Tuning a minibinder against the flagellar export chaperone FliS

The target was the flagellar export chaperone FliS: MNRNGYQQYKEQSVYTMTQGEMLLLLFDELLKRLMRAELALNQEDYTAFGEAVTRCRDIVCYLQDCLDPQYAISNELRRMYEFFLYELSRLEAGRKKEIIREIRPLVVQLREAFQEADKMTRY

The starting design was a 73-residue minibinder: SMAEELKEAFKKFLENLKAELEKAKEERIKASGGKNPEELAAIMEAEMKRVINTVESIFERIIEIAEREEAEE

Structure prediction before any mutation:
């Protein structure tokens, strides 16, 4: 709710993307950065790996900051995002590709569920 | 523990999500005018079921991962 960039886009919605469209782009970016992290591990490029994981963490933090505490599900979504942040910390410390392979499908399914729920609740 | 906190949060999430989707269905049917309301309701109920099933699958997997990680510690 206190995200100037996101709130600015929201308040100017006549000329910019909807909140739902912005969230879908953030999920897509998260998936791309997770793929970059895996590729970096395959190449043993630990500098690129660290940068990719940092970007993943930044995106999840931004998703948390977009939560409106007035909606009933926001606290529960925050707990789910905390799980992802915990997994990203384990990924950075352990450099285990298996963590990426476990969480990427969850992010895909979450994006799809959000997209479908957004379509249903646009009224 | 993280796993137990997640279980409690996910139960509340599903209850609230089901309530919001049901409200959205009722509002969409009310707003449809002229359209076959029984067919629209069936379509929306199928979409609601898919969303709920997907969310349940996500939550089950997250809990499995959290429980496994706690057991490894």

The site on FliS was largely helical, and the binder laid two helices across it. Helix 1 ran past the target's Ala72, Ile73, Glu76 and Arg79. Helix 2 covered a hydrophobic stretch formed by the target's Met80, Phe83, Leu106 and Leu110. At one end of the site lay FliS Met120 and Tyr123, and at the other a charged cluster of Glu87, Arg90 and Glu102.

All structures and outcomes here were predicted by computer, and none was measured in an experiment. Each candidate was made from the parent sequence, meaning the best design up to that point, and its changes were carried forward only if it outperformed that parent.

1. With the parent sequence as the baseline, changing glutamate 47 to tyrosine left predicted affinity about where it was. On binder helix 2, the glutamate had rested against FliS Met120, and the ring reached Lys119 as well. Elsewhere, binder Ala24 lost contact with target Thr121, and binder Glu73 lost its hydrogen bond to target Tyr86, possibly offsetting the gain.

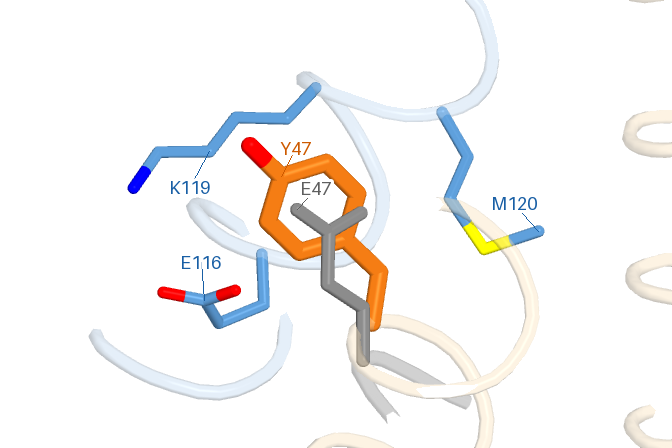
Glutamate 47 to tyrosine, with the old side chain in gray, the new one in orange, and target Glu116, Lys119 and Met120 in blue. In every panel, a dashed line is a polar contact in that particular model; the text counts only contacts that most of the models share.

2. Per the model, binding moved downward after changing isoleucine 62 to valine. Both side chains sat on helix 2 against the target's Met80 and Phe83, and binder Ile58 and Phe59 now met that methionine too. Valine is one carbon smaller, so it probably filled this hydrophobic patch less completely.

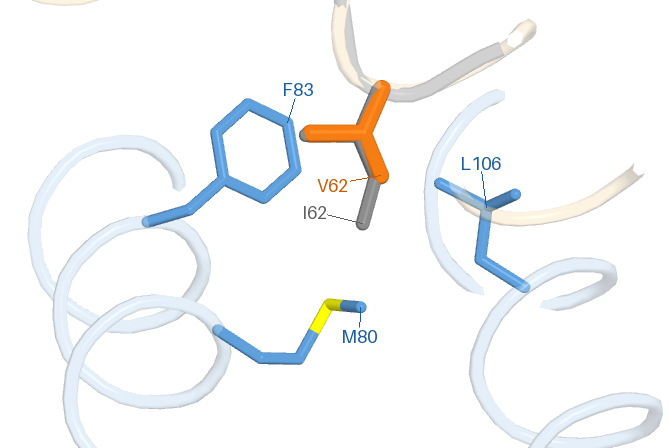
Isoleucine 62 to valine, beside target Met80, Phe83 and Leu106.

3. Changing asparagine 16 to histidine and glutamate 69 to tyrosine was predicted to make the binder far inferior to the parent sequence. The histidine, on helix 1, kept target Ala72 and added Ile73. The tyrosine, on helix 2, traded a salt bridge with target Arg90 for hydrogen bonds to Glu87 and Glu102, while binder Arg61 lost its bridge to that same Glu102. The lost charge pairs may have outweighed the new contacts, though neither change was tried alone.

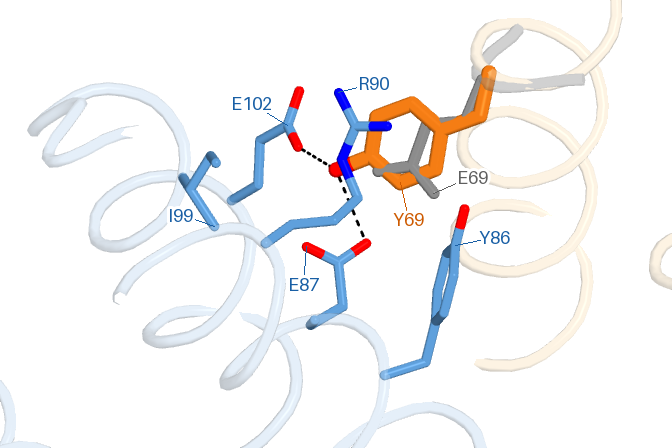
Glutamate 69 to tyrosine, among target Tyr86, Glu87, Arg90, Ile99 and Glu102.

4. Modelling phenylalanine 10 to tryptophan with glutamate 47 to glycine suggested poorer binding. The phenylalanine on helix 1 had grazed FliS Met80, whereas tryptophan found no lasting partner. Glycine gave up most of the contact with FliS Met120, and it also tends to destabilize helices. Either change could have been responsible.

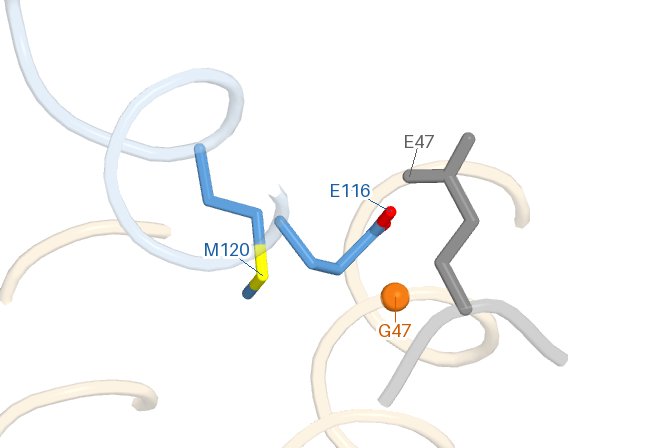
Glutamate 47 to glycine, near target Glu116 and Met120.

5. For the candidate changing isoleucine 65 to leucine and glutamate 69 to glutamine, computed affinity was far lower than the parent's. Near the end of helix 2, the isoleucine had touched target Phe83 and Glu102, and the glutamate had paired with target Arg90. The altered binder could not be placed reliably on FliS, leaving no new contacts to interpret.

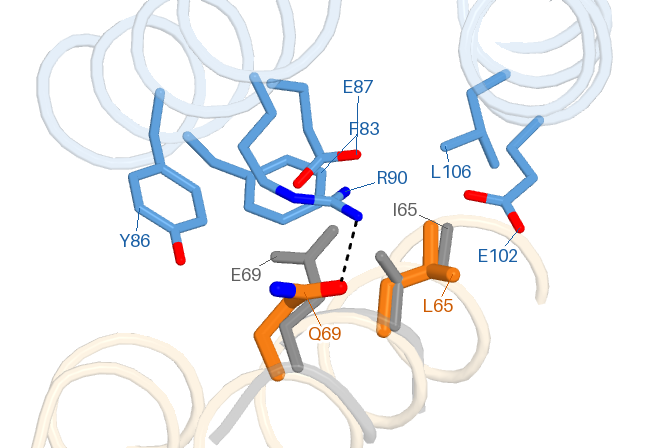
Isoleucine 65 to leucine and glutamate 69 to glutamine, with target Phe83, Tyr86, Glu87, Arg90, Glu102 and Leu106.

6. Relative to the parent sequence, changing glutamate 5 to alanine lowered predicted affinity. Either residue, early in helix 1, only brushed the target's Arg79. Opposite charges attract even without close packing, so removing the acid plausibly cost a favorable pull on that arginine.

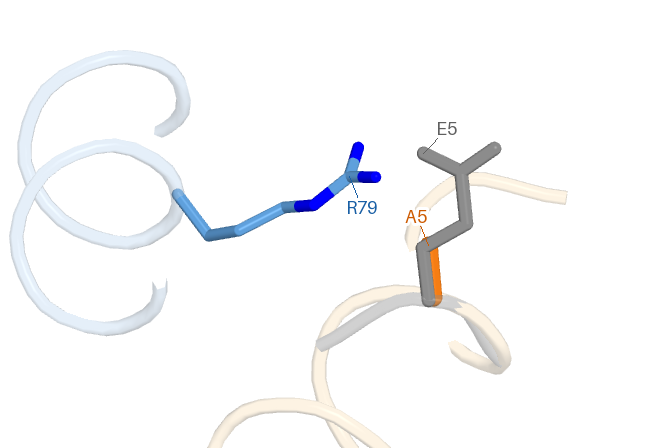
Glutamate 5 to alanine, next to target Arg79.

7. Modelled binding moved upward after changing glutamate 47 to isoleucine, and this candidate became the parent sequence. Isoleucine kept target Met120 and added Lys119. Binder Leu17, Met44 and Arg50 also gained contacts with target Ile73, Tyr123 and Glu116, respectively. Tyrosine had reached the same partners from position 47 without benefit, so the advantage may have come from a compact hydrophobic side chain letting the surrounding interface settle.

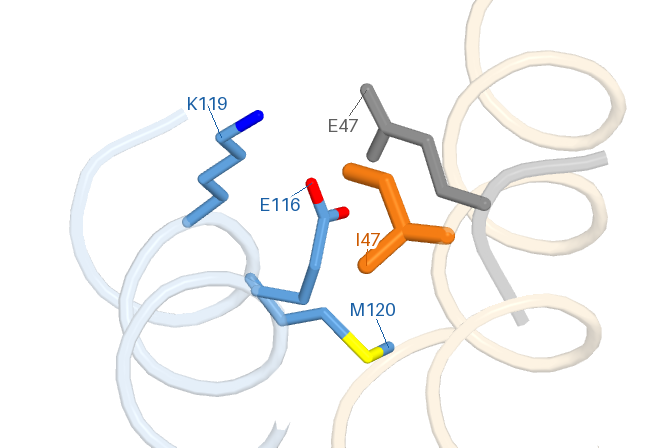
Glutamate 47 to isoleucine, alongside target Glu116, Lys119 and Met120.

8. Changing isoleucine 58 to leucine was expected to leave the binder on par with its new parent. This helix 2 position kept its contacts with FliS Gln109 and Leu110 and extended to Leu106. The two side chains are equal in size and similarly hydrophobic, and the surface apparently accepted either shape.

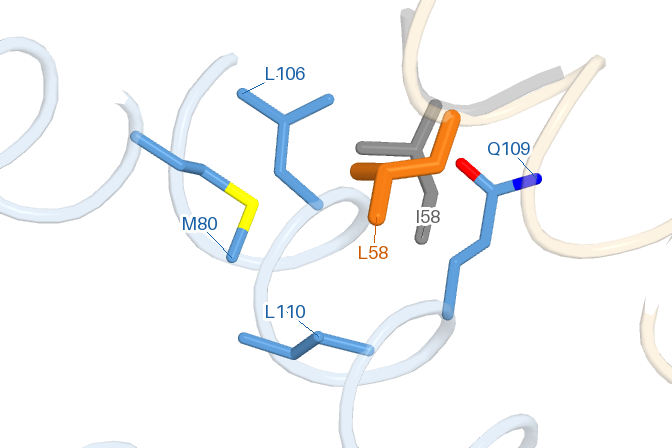
Isoleucine 58 to leucine, with target Met80, Leu106, Gln109 and Leu110.

9. The prediction for alanine 9 to lysine with arginine 61 to methionine pointed to much poorer binding. The alanine on helix 1 had lain against target Arg79, and the arginine on helix 2 against target Leu106. No dependable bound arrangement emerged for this candidate. A lysine beside the target's arginine could have been repelled, although that remained conjecture.

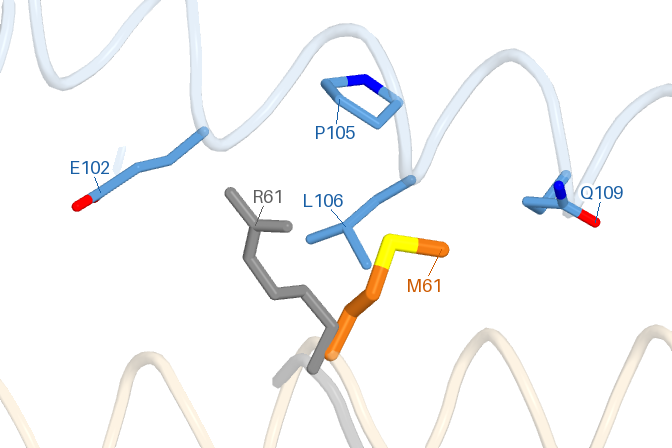
Arginine 61 to methionine, near target Glu102, Pro105, Leu106 and Gln109.

10. The candidate changing arginine 28 to tyrosine and arginine 68 to glutamate had far lower computed affinity than the parent. On helix 1, tyrosine preserved the hydrogen bond to the backbone of target Tyr123 and added contacts with Met120 and Arg122. On helix 2, the charge reversal replaced a salt bridge to target Glu102 with two neighboring acids. That repulsion was a likely contributor, but it was not tested separately.

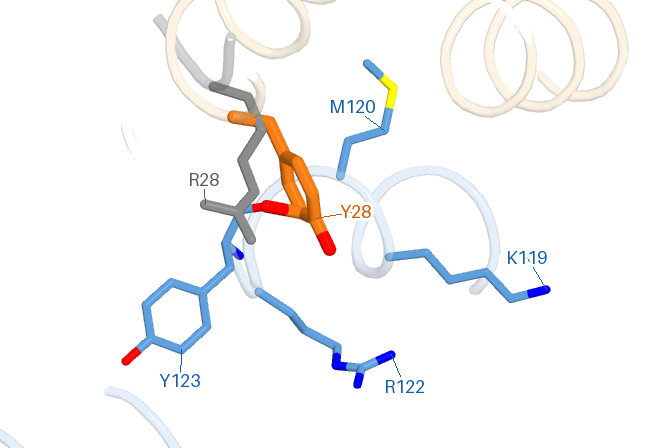
Arginine 28 to tyrosine, beside target Lys119, Met120, Arg122 and Tyr123.

11. Changing phenylalanine 13 to leucine kept predicted affinity near the parent's baseline. From helix 1, leucine still met the target's Ile73, Glu76 and Leu77, but fell short of Met80, which the ring had reached. A sizable hydrophobic group seemed sufficient here, aromatic or not.

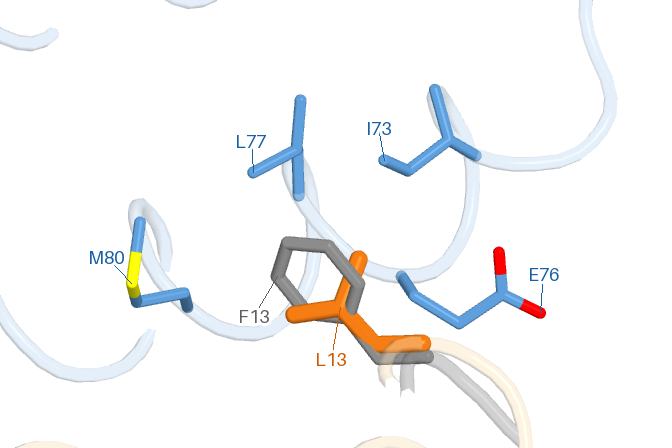
Phenylalanine 13 to leucine, among target Ile73, Glu76, Leu77 and Met80.

12. According to the model, binding declined after changing arginine 28 to phenylalanine. The ring stayed against target Tyr123 but could not donate the hydrogen bond to its backbone. As in the candidate with tyrosine here, binder Met44 and Arg50 lost their contacts with target Tyr123 and Glu116. An aromatic ring at this position may have unsettled that end of the interface.

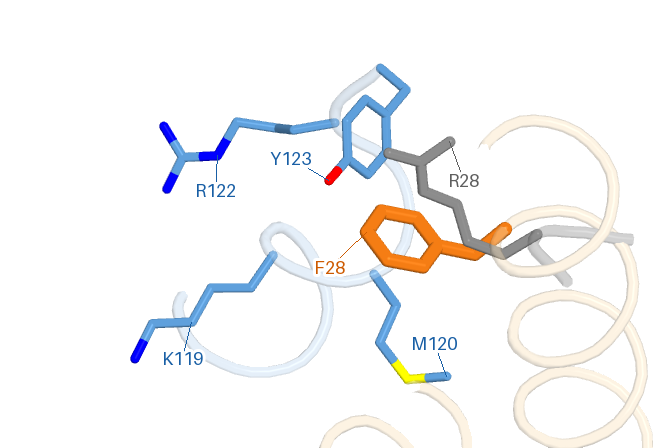
Arginine 28 to phenylalanine, with target Lys119, Met120, Arg122 and Tyr123.

13. Changing phenylalanine 13 to valine and glutamate 69 to proline made the binder far inferior to the parent in predicted binding. Its position on FliS was too uncertain to read contacts from. Valine offered less bulk for the patch around target Ile73 and Leu77, while proline disrupts helices and could not form a salt bridge with target Arg90. Either or both might have mattered.

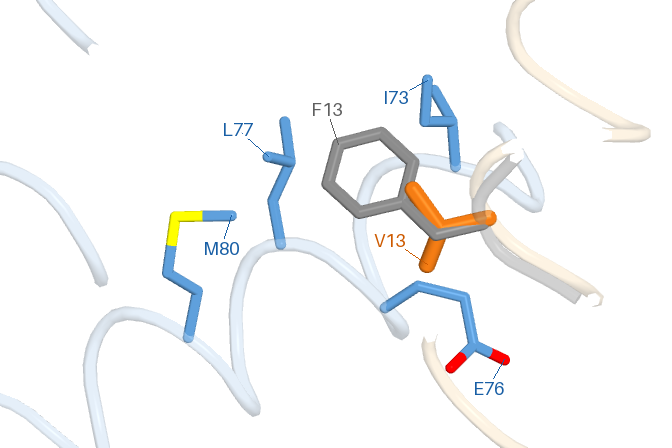
Phenylalanine 13 to valine, near target Ile73, Glu76, Leu77 and Met80.

14. Modelling isoleucine 62 to methionine suggested essentially unchanged binding. The longer, more flexible side chain retained FliS Met80 and Phe83 and stretched to Phe84. Taken with the valine result, this implied that the position needed enough hydrophobic bulk but gained little from extra reach.

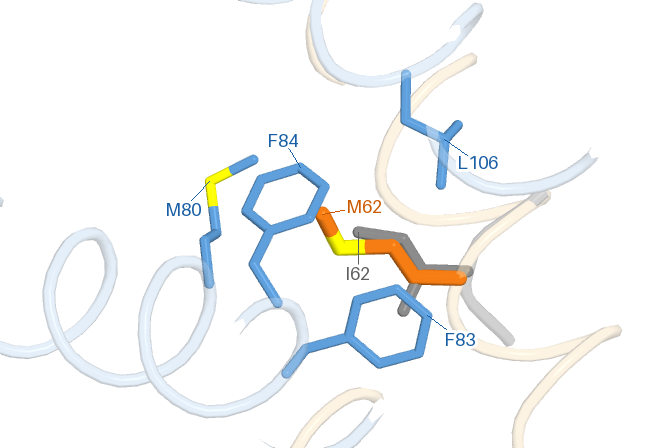
Isoleucine 62 to methionine, alongside target Met80, Phe83, Phe84 and Leu106.

15. With arginine 61 to methionine as the only change, computed affinity was lower than the parent's. Methionine kept target Leu106 and added Gln109, but removed a positive charge near target Glu102, a salt bridge partner in the starting design. That charge probably mattered. The drop was smaller than in candidate 9, suggesting that the lysine there had done additional harm.

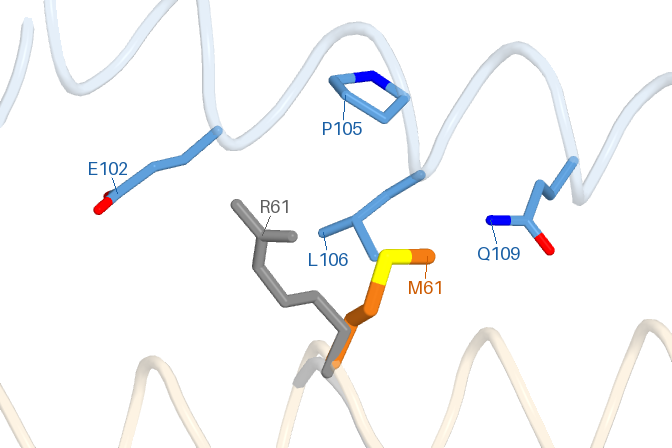
Arginine 61 to methionine, beside target Glu102, Pro105, Leu106 and Gln109.

16. Against the parent sequence, changing methionine 48 to valine held predicted affinity roughly level. Both residues leaned on the target's Met120 from helix 2, and no other contacts shifted. A shorter hydrophobic side chain appeared to do the same job.

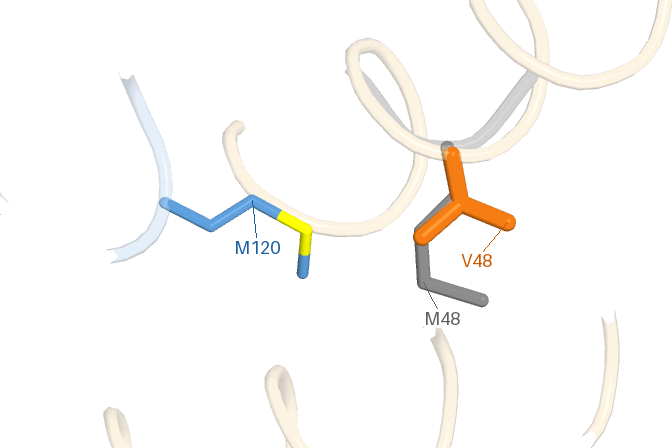
Methionine 48 to valine, next to target Met120.

17. Per the model, binding rose after changing alanine 9 to isoleucine and asparagine 16 to histidine, and both entered the parent sequence. Isoleucine kept target Arg79 and added Glu76. Histidine kept target Ala72, reached Ile73 and hydrogen bonded to Glu76, while binder Phe10 settled against target Met80. Helix 1 seemed to fit more closely, though neither change could be credited alone. The same histidine had appeared in candidate 3, a reminder that an unfavorable pair need not rule out both its members.

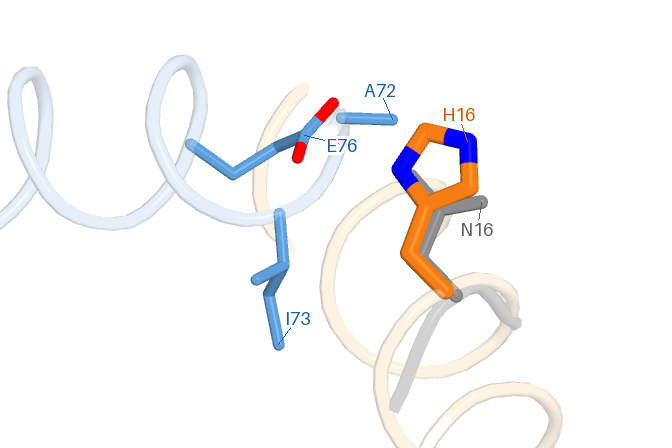
Asparagine 16 to histidine, with target Ala72, Ile73 and Glu76.

18. Changing serine 57 to asparagine was predicted to leave the binder comparable to the updated parent. Serine on helix 2 had hydrogen bonded to FliS Gln109, which asparagine only skimmed. The bond was apparently worth little, perhaps because water could satisfy the same groups.

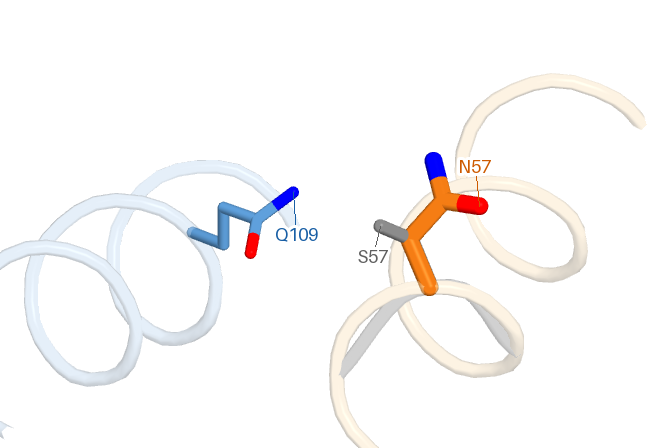
Serine 57 to asparagine, near target Gln109.

19. The prediction for valine 51 to isoleucine with serine 57 to asparagine indicated much the same binding as the parent's. On helix 2, isoleucine met target Glu116 and Ala117 just as valine had, and asparagine again gave up the bond to target Gln109. Binder Phe10, Leu21 and Thr54 lost contact with target Met80, Met120 and Ala113, respectively. The contacts did not explain why those losses cost so little.

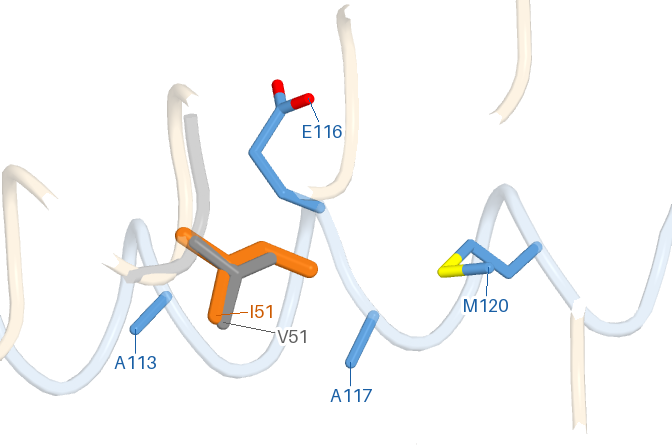
Valine 51 to isoleucine, among target Ala113, Glu116, Ala117 and Met120.

The best design overall was candidate 17, whose predicted binding was far better than the starting design's and whose interface was modelled with confidence. It carried glutamate 47 to isoleucine, alanine 9 to isoleucine and asparagine 16 to histidine.

Its sequence was: SMAEELKEIFKKFLEHLKAELEKAKEERIKASGGKNPEELAAIMEAIMKRVINTVESIFERIIEIAEREEAEE

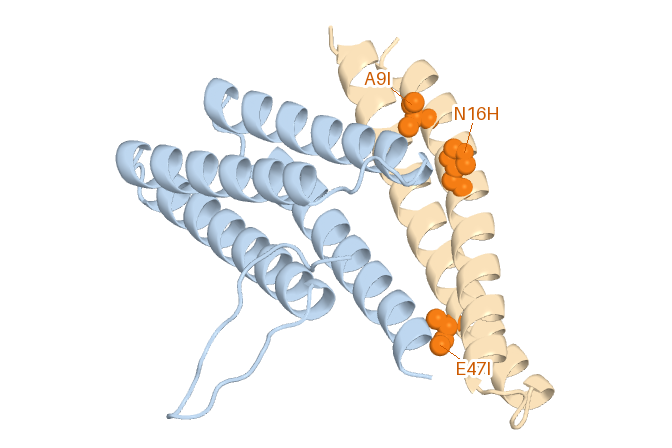
The final complex, with FliS in pale blue, the binder in pale orange, and side chains that differ from the start as orange spheres.

So what did FliS want from a binder? The predictions favored a hydrophobic middle, with binder positions 13, 58, 62 and 65 covering the target's Leu77, Met80, Phe83 and Leu110. Leucine served about as well as the original residues at 13 and 58, and methionine at 62, but valine at 62 appeared too small. Around target Met120, they favored isoleucine at binder position 47 and accepted methionine or valine at 48. On helix 1, they preferred binder Ile9 and His16 together, flanking target Glu76.

At the edges, the predictions favored keeping complementary polar partners. In the final model, binder Glu5 paired with target Arg79, binder Arg61 and Arg68 with target Glu102, and binder Glu69 with target Arg90, while binder Arg28 hydrogen bonded to the backbone at the target's end. They argued against removing or reversing those charges, placing an aromatic ring at binder position 28, or putting lysine at 9. The case was less direct for binder positions 68 and 69, which were only changed alongside others, but every candidate that replaced either was predicted to bind far worse.